# Designing a Nanobody Against the Iron-Only Hydrogenase System Regulator

The chemical problem here is a mixed surface. The target, an iron-only hydrogenase system regulator from unclassified Eubacteriales, offers a small greasy patch ringed by acids, a lysine and several asparagines. A binder has to cover the grease, satisfy the polar groups, and avoid setting like charges against each other. The binder is a nanobody, which reaches the site with its three variable loops, CDR1, CDR2 and CDR3.

Everything below is computed: the structures are models, and each verdict is a forecast of how binding changes, not a laboratory result. A mutant predicted to bind better becomes the working design; otherwise the working design stays as it was.

Target sequence: MQKMIIAVKLNERKENSAKFQEVISNYGDIIKFRVGISGEEQKGLIMLCAEAENKVINNLTDDLKLINELSMNIMEAPV
Starting binder sequence: QVQLQESGGGLVQAGGSLRLSCAASGNTSGINIVGWYRQAPGKEREFVAAIIGEDLTSYADSVKGRFTISRDNAKNTVYLQMNSLKPEDTAVYYCASDGGSYWGQGTQVTVSS

In silico complex, binder last:
């Protein structure tokens, strides 16, 4: 069981925002909170806190990488 | 558990078309994201296309405009329509779901000049 902080930056806001929402809804049971700048068509930094086994975390991040022009950094949460 | 089975590969001349199928079976109610990947001999596996949810799609630049991904939820099947095929499209094509939790066995696509 790992607790991870995942920072995501979206480009091409309209299209990628919809894809991002669909991906994270697929993992809703492991995402503990989401903090970001909301607003349609804005590029923004979104911070996710996810808690799951490493394999499930990797599945989430691999699905996020399907979104073109998405930037991502991942760190283990300090606990 | 989910099982994925690719089909539709084969030998085709350059400029031709193929349609690949990825049929899902088992507990498929949570299959929301399906991707196609390919691996040519001596190369790393690369992303080709994905369908996210019902109709959101993402494509690698090398296939954009030539390949179309779609799904038929009644059949639990995702399709990759490949048009204007080139020899460099030659590879084993894999479908995957849930960030790689489930992978198919692969189907060979060979494009001859």
């Amino acid at each position: 069981m790992q607790k991870m902080i995942i920072a995501v930056k979206l480009n091409e806001r309209k299209e990628n925002s919809a894809k991002f929402q669909e991906v994270i809804s697929n993992y809703g049971d492991i995402i503990k909170f989401r903090v970001g700048i909301s607003g349609e068509e804005q590029k923004g930094l979104i911070m996710l806190c996810a808690e799951a086994e490493n394999k499930v975390i990797n599945n989430l991040t691999d699905d996020l990488k399907l979104i073109n022009e998405l930037s991502m950094n991942i760190m283990e949460a300090p606990v | 558990q989910v099982q994925l089975q690719e089909s539709g590969g084969g030998l085709v001349q350059a400029g031709g078309s193929l349609r690949l199928s990825c049929a899902a079976s088992g507990n498929t109610s949570g299959i929301n994201i399906v991707g196609w990947y390919r691996q040519a001999p001596g190369k790393e596996r690369e992303f080709v296309a994905a369908i996210i949810g019902e109709d959101l799609t993402s494509y690698a630049d090398s296939v954009k405009g030539r390949f179309t991904i779609s799904r038929d939820n009644a059949k639990n099947t995702v399709y990759l329509q490949m048009n204007s095929l080139k020899p460099e499209d030659t590879a084993v094509y894999y479908c995957a779901s849930d960030g790689g939790s489930y992978w198919g066995q692969g189907t060979q696509v060979t494009v001859s000049s």

Residues are numbered sequentially along each chain, not by an antibody scheme. In the starting model, the binder's F47 and A50 pack on the target's L66, I52 and L56 lie along the helix bearing K19, and I33 packs on V23, N26 and D63. N32 hydrogen-bonds to E22, and CDR3 reaches N59 and D63.

## CDR2 at L66, CDR3 at N59

Q: In CDR2, S58 hydrogen-bonds through its side chain to the backbone of the target's L66. In CDR3, G100 grazes N59 and S101 hydrogen-bonds to it. Quick sanity check on S58F/G100Q/S101Y: gain, loss, or wash in predicted binding?

A: Loss, and a large one. The model finds no reliable placement for any of the three new side chains. One likely factor is that phenylalanine cannot make the side-chain hydrogen bond that S58 gives to L66, though the three substitutions cannot be told apart.

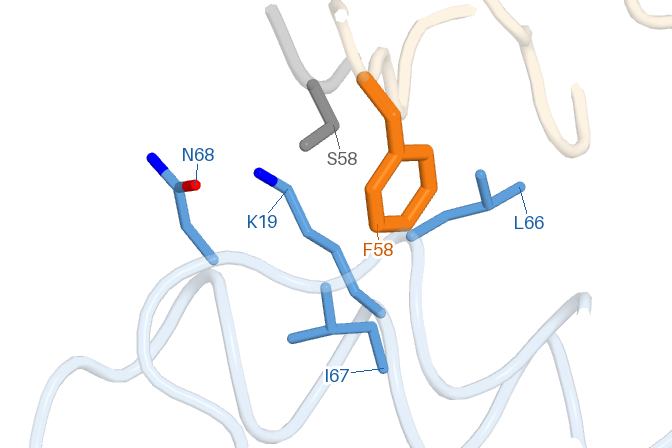
S58F in close-up, with the old side chain in gray, the new one in orange and the target's K19, L66, I67 and N68 in blue. Throughout, dashed lines are the polar contacts of just the one model drawn; the discussion ignores those that don't recur across predictions.

Q: A50 packs on the target's L66, Y59 lightly meets N68, and D98 in CDR3 sits close to N26, Y27, N59 and D63 without firm contact. Should A50I/Y59T/D98N be avoided?

A: Yes, predicted binding drops sharply. None of the new residues settles into a trustworthy position. Isoleucine is bulkier than alanine and may crowd L66, but nothing here isolates it from the other two substitutions.

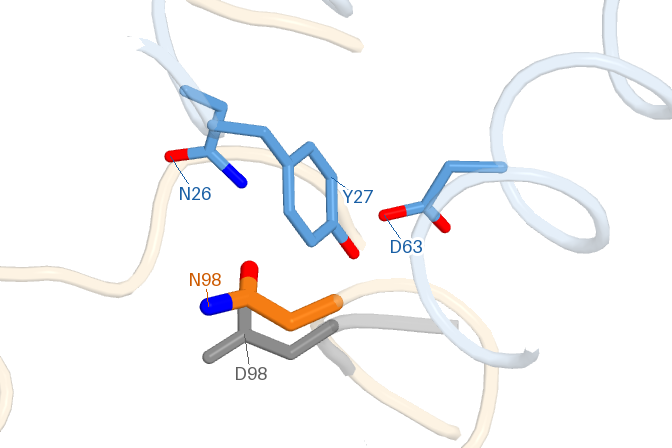
D98N in close-up, the variant laid onto the earlier design's pose, beside the target's N26, Y27 and D63.

Q: V34 in CDR1 makes no steady contact with the target, while D98 hovers near N26, Y27, N59 and D63. Rate V34M/D98I as positive, negative, or null for predicted affinity.

A: Negative, most likely, and by a wide margin. Neither methionine nor isoleucine gets a dependable pose, so the contacts do not explain the result or show which substitution matters more.

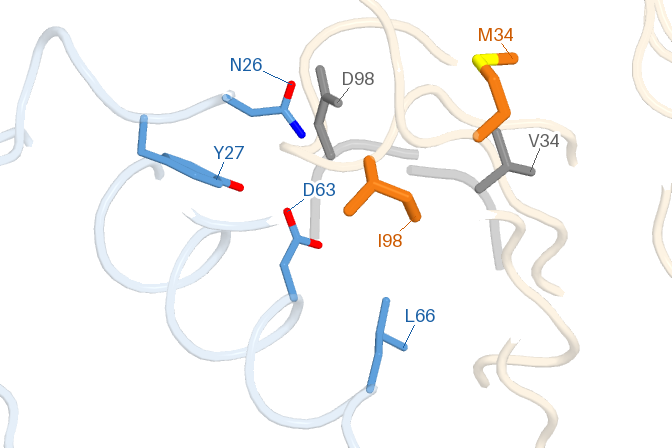
V34M and D98I in close-up, with the target's N26, Y27, D63 and L66.

## The CDR3 tip and its neighbours

Q: G30 in CDR1 brushes the target's N26. G99 in CDR3 makes a backbone hydrogen bond to D63, and S101 hydrogen-bonds to N59. Say whether G30Y/G99K/S101R hurts or helps the binder's predicted binding to the target.

A: Hurts, badly. The model cannot place the new side chains with confidence, even though lysine and arginine bring positive charge towards the acidic D62 and D63. A large ring at position 30, where glycine has no side chain, may not fit beside N26, but the mutant does not separate that from the CDR3 changes.

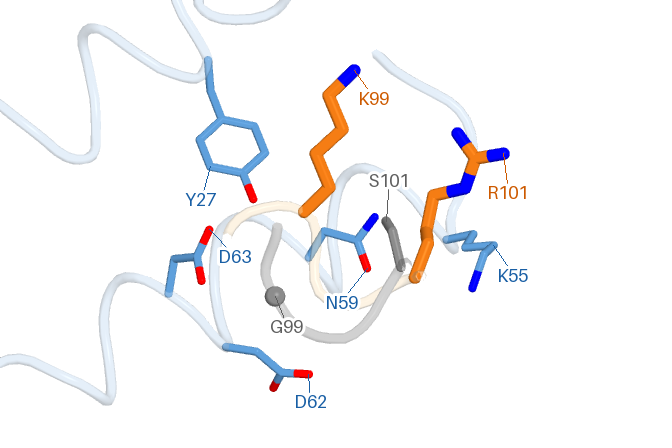
G99K and S101R in close-up, the variant laid onto the earlier design's pose, near the target's Y27, K55, N59, D62 and D63.

Q: T57 in CDR2 makes a backbone hydrogen bond to the target's K19. D98 lies near N26, Y27, N59 and D63, and G99 makes its backbone hydrogen bond to D63. Does the T57L/D98S/G99D mutant bind the target less well than the working design, by prediction?

A: Yes, far less well. No clear pose emerges for the changed positions. Aspartate at 99 would put a negative charge beside the target's own D63, and that repulsion is a plausible cost, though T57L and D98S could contribute too.

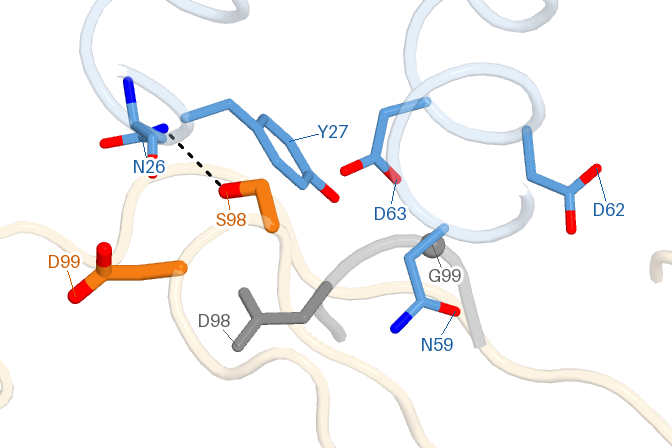
D98S and G99D in close-up, with the target's N26, Y27, N59, D62 and D63.

Q: S58 returns, this time alone. Its side chain still holds the backbone of the target's L66. Would the S58R mutant outcompete the working design for the target?

A: No, the prediction is that it would lose heavily. Arginine has no settled position in the model. Its side chain is much longer than serine's, and the likely reason is that this spot has no room for it. With a single substitution, the predicted loss belongs to S58R itself.

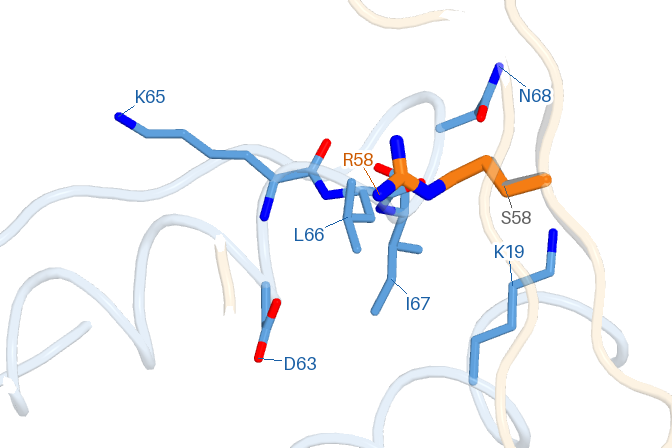
S58R in close-up, the variant laid onto the earlier design's pose, near the target's K19, D63, K65, L66, I67 and N68.

Q: D98, also changed alone here, is the acidic CDR3 residue lying loosely among the target's N26, Y27, N59 and D63. Quick sanity check on D98L: gain, loss, or wash in predicted binding?

A: Gain, a plain one, so L98 joins the working design. L98 packs on N26, and N32 in CDR1 picks up hydrogen bonds to S25 and N26, while I33 gives up its packing on N26. The benefit probably comes in part from removing a negative charge that sat near the target's D63.

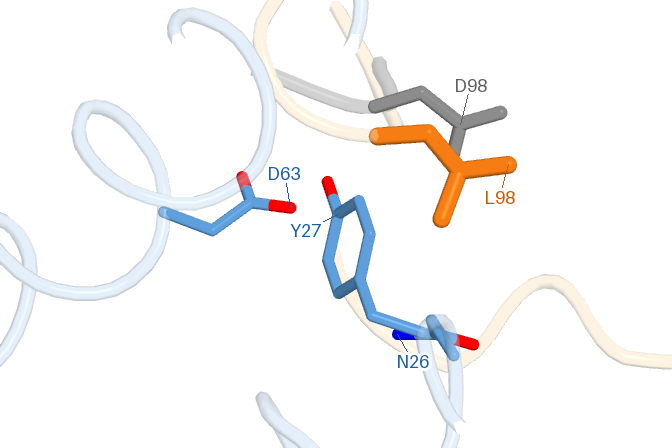
D98L in close-up, with the target's N26, Y27 and D63.

Q: L98 now packs on the target's N26, G100 has no steady contact, and S101 hydrogen-bonds to N59. Should L98I/G100R/S101D be avoided?

A: Yes, predicted binding drops, though less drastically than in the worst mutants. D101 forms a salt bridge with the target's K55, but I98 only skims N59, D62 and D63, and R100 only grazes N26. The new salt bridge probably does not repay the lost packing on N26 and the lost hydrogen bond to N59.

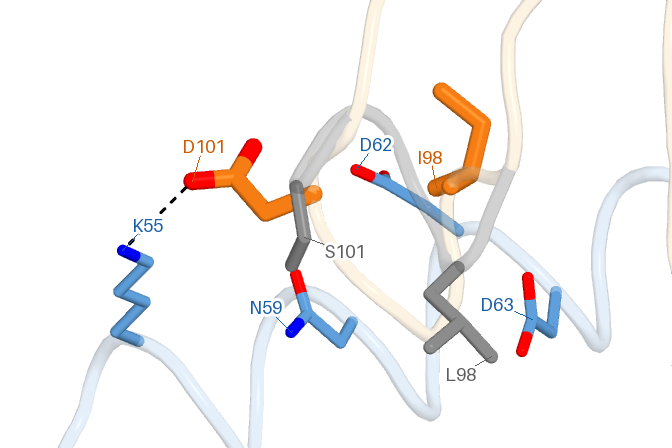
L98I and S101D in close-up, the old binder laid onto the new pose, with the target's K55, N59, D62 and D63.

## The CDR2 face along the K19 helix

Q: I52 packs on the target's K19 and E22, and T57 makes a backbone hydrogen bond to K19. Rate I52F/T57F as positive, negative, or null for predicted affinity.

A: Positive, most likely, and plainly so; both phenylalanines enter the working design. F52 spreads over K19, E22, V23, L66 and I67, while F57 keeps the same backbone hydrogen bond. L56 also gains packing on E15, and I33 loses its packing on D63. The broad aromatic ring at 52 probably covers the greasy patch better than isoleucine did, though this mutant alone does not split the credit.

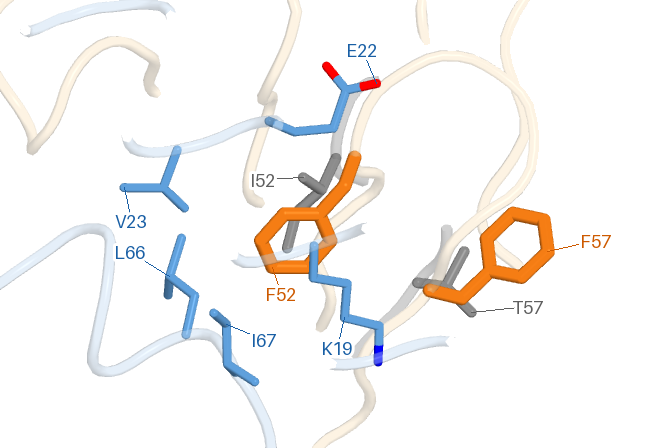
I52F and T57F in close-up, with the target's K19, E22, V23, L66 and I67.

## CDR1 and CDR3 around N26

Q: N32 in CDR1 is well engaged: its side chain hydrogen-bonds to the target's E22, including that residue's backbone, and to S25 and N26. Y59 lightly touches N68, and S101 hydrogen-bonds to N59. Say whether N32Y/Y59S/S101Q hurts or helps the binder's predicted binding to the target.

A: Hurts, by a large margin. The model offers no convincing placement for the replacements. Tyrosine is far larger than asparagine and probably cannot keep N32's compact set of hydrogen bonds, but the other two substitutions may share the blame.

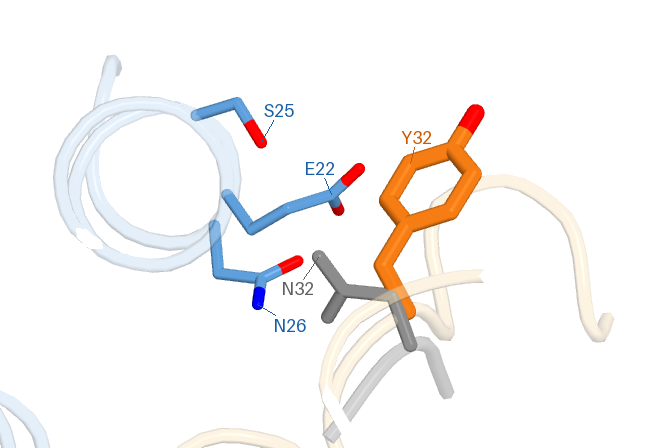
N32Y in close-up, with the target's E22, S25 and N26.

Q: G99 makes a backbone hydrogen bond to the target's D63. Does the G99F mutant bind the target less well than the working design, by prediction?

A: Yes, less well, by a moderate amount. F99 keeps the backbone hydrogen bond, and its ring packs on D62. A charged aspartate is a poor partner for a greasy ring, which may be why the extra contact does not pay in this setting, with leucine next door at 98.

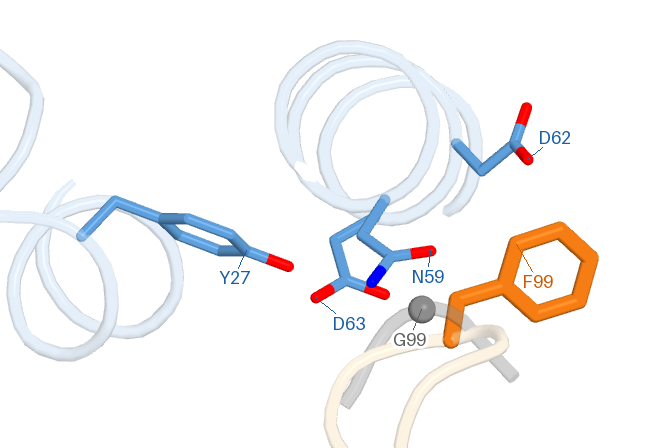
G99F in close-up, with the target's Y27, N59, D62 and D63.

Q: L98 packs on the target's N26, and S101 hydrogen-bonds to N59. Would the L98N/S101G mutant outcompete the working design for the target?

A: Plausibly not; the two look evenly matched in the prediction. N98 only lightly meets N26, Y27, N59 and D63, and G101 just grazes N59. I33 regains packing on D63, which may offset some of what is lost. The working design keeps L98 and S101.

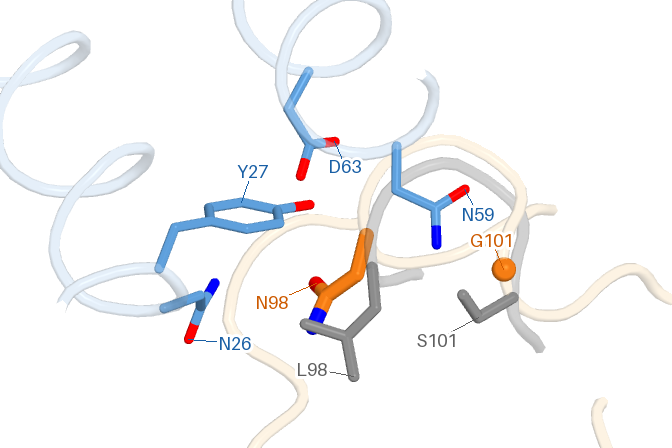
L98N and S101G in close-up, with the target's N26, Y27, N59 and D63.

Q: I33 in CDR1 packs on the target's V23, Y59 lightly touches N68, and S101 hydrogen-bonds to N59. Quick sanity check on I33K/Y59V/S101Q: gain, loss, or wash in predicted binding?

A: Loss, and a severe one. The pose is uncertain at all three positions. A charged lysine is a poor substitute for isoleucine against the greasy V23, which is one probable cause among three entangled substitutions.

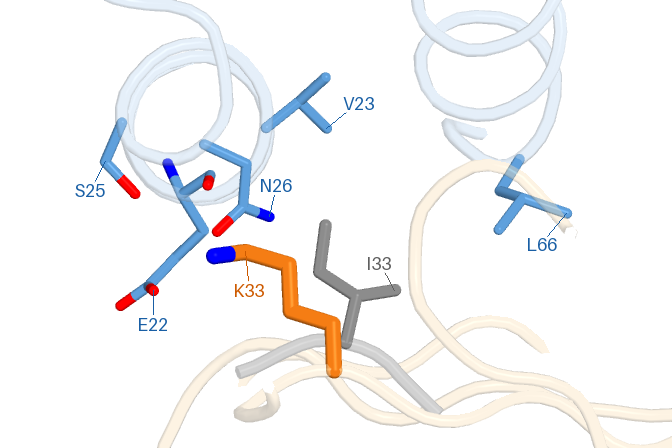
I33K in close-up, the variant laid onto the earlier design's pose, with the target's E22, V23, S25, N26 and L66.

## The CDR2 patch over L66 and I67

Q: G30 skims the target's N26. S58 has become busier in the working design, with its side chain hydrogen-bonding to K19, N68 and the backbone of L66. Should G30Y/S58Y be avoided?

A: Yes, predicted binding falls steeply. Neither tyrosine finds a position the model trusts. Tyrosine does carry a hydroxyl like serine's, so sheer size is the likelier problem, at either position or both.

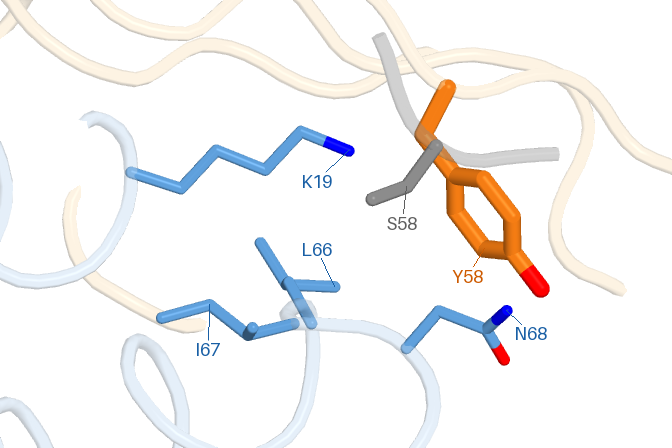
S58Y in close-up, with the target's K19, L66, I67 and N68.

Q: F52 packs across the target's K19, E22, V23, L66 and I67. Rate F52Q, made alone, as positive, negative, or null for predicted affinity.

A: Negative, most likely, and strongly so. The model no longer gives a confident pose at 52. Glutamine is polar and has no ring, so it probably cannot replace phenylalanine over V23, L66 and I67. As the only change, F52Q carries the whole predicted loss.

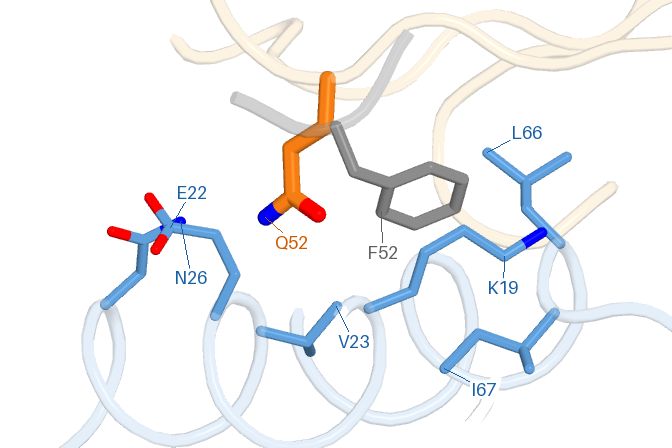
F52Q in close-up, with the target's K19, E22, V23, N26, L66 and I67.

## CDR3 beside N59, D62 and D63

Q: L98 packs on the target's N26, G99 makes a backbone hydrogen bond to D63, and S101 hydrogen-bonds to N59. Say whether L98N/G99F/S101G hurts or helps the binder's predicted binding to the target.

A: Helps, by a large margin, and all three substitutions enter the working design. N98 makes a backbone hydrogen bond to N59, packs on D62 and D63, and hydrogen-bonds to D63 through its side chain. F99 now packs on N26 and Y27 instead of D62, G101 barely meets N59, and I33 gains packing on E22. G99F alone was predicted worse and L98N/S101G about even, so the gain appears to lie in the combination: a polar residue meets the acid while the ring finds an aromatic partner.

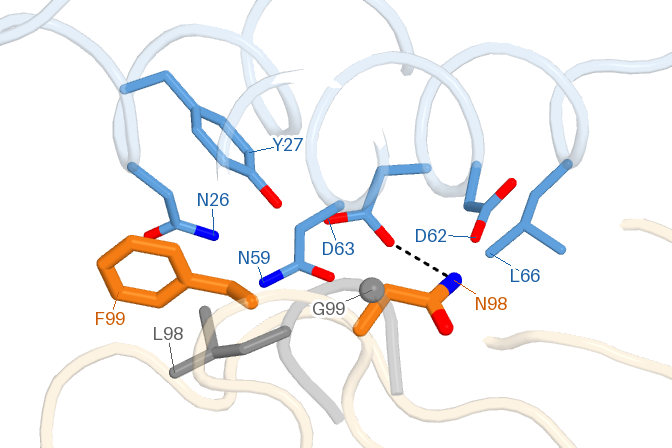
L98N and G99F in close-up, with the target's N26, Y27, N59, D62, D63 and L66.

Q: S58 hydrogen-bonds to the target's K19, N68 and the backbone of L66. N98 holds N59 and D63 and packs on D62 and D63, while F99 packs on N26 and Y27. Does the S58N/N98P/F99G mutant bind the target less well than the working design, by prediction?

A: Yes, far less well, although this time the pose is clear. N58 keeps L66's backbone and packs on N68 but loses K19. P98 shifts to L66, and G99 makes backbone hydrogen bonds to Y27, N59 and D63. Elsewhere, G30 gains a backbone hydrogen bond to N26 and I33 swaps E22 for D63, while L56 loses E15 and Y59 loses its backbone hydrogen bond to N68. The new backbone bonds probably do not make up for the lost side-chain contacts with D63 and Y27.

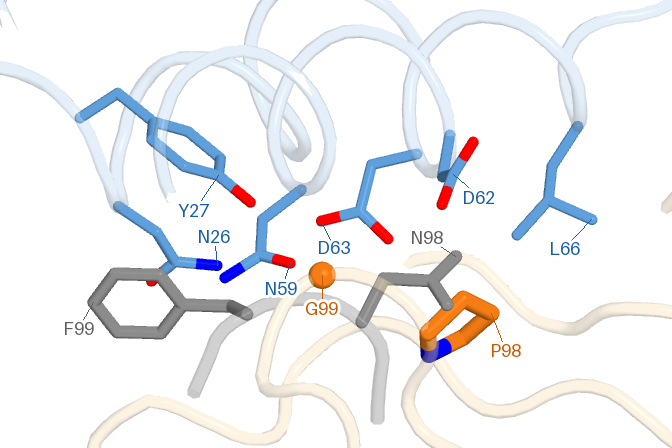
N98P and F99G in close-up, with the target's N26, Y27, N59, D62, D63 and L66.

Q: Three glycines sit near the target without firm contact: G53 in CDR2 beside E22, and G100 and G101 in CDR3 beside N59. Would the G53I/G100V/G101R mutant outcompete the working design for the target?

A: No, the prediction is that it would lose by a wide margin. No dependable pose emerges for any of the three. Each swaps the smallest residue for a much bulkier one, so crowding is a reasonable guess, but the mutant cannot show where it occurs.

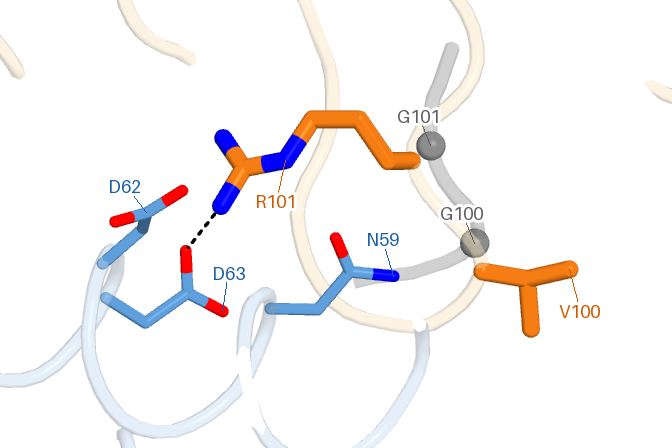
G100V and G101R in close-up, with the target's N59, D62 and D63.

## What this target wants from a binder

The best design overall is the one that gained L98N/G99F/S101G. Relative to the start it carries I52F, T57F, D98N, G99F and S101G, and its predicted binding is far better.

Final binder sequence: QVQLQESGGGLVQAGGSLRLSCAASGNTSGINIVGWYRQAPGKEREFVAAIFGEDLFSYADSVKGRFTISRDNAKNTVYLQMNSLKPEDTAVYYCASNFGGYWGQGTQVTVSS

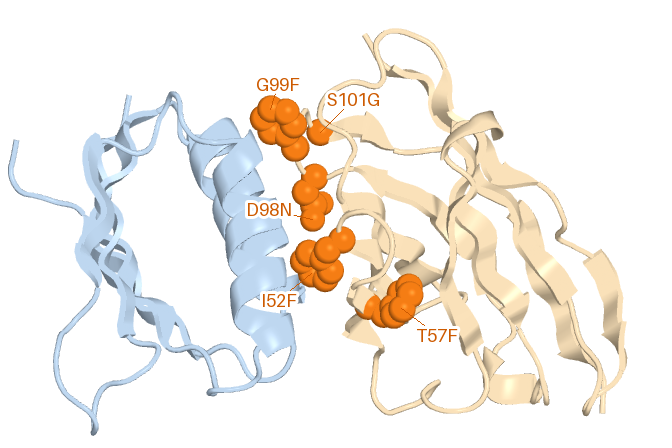
The whole final complex, with the target in pale blue, the binder in pale orange, and the side chains that differ from the start as orange spheres.

Q: Which positions carry the interface, and what does each need?

A: The predictions favor a large aromatic at 52, where F52 covers V23, L66 and I67 and the polar F52Q fails alone. F57 arrived with F52, so the value of its ring is unproven. Position 58 favors a small serine: arginine fails alone, and phenylalanine, tyrosine and asparagine all appear in losing mutants. N32 and I33 look worth keeping, one for its hydrogen bonds around E22 and N26, the other for packing on V23, though their replacements were only tried in company.

In CDR3, the predictions favor asparagine at 98 together with phenylalanine at 99. Leucine at 98 improves on the original aspartate, but N98 with F99 and G101 does far better. F99 beside L98 is predicted to hurt, so these neighbours are best chosen together. The separate contribution of G101 is unknown.

Q: What is best avoided?

A: The predictions disfavor bulk at 58, and probably at the glycines at 30, 53 and 100, where every larger replacement sits in a losing mutant. They also give reason to be wary of negative charge facing D62 and D63. Adding positive charge there is no easy remedy, since the mutants carrying K99 or R101 fare badly too. A new contact, even a salt bridge, is worth having only if it costs less than the contacts it displaces.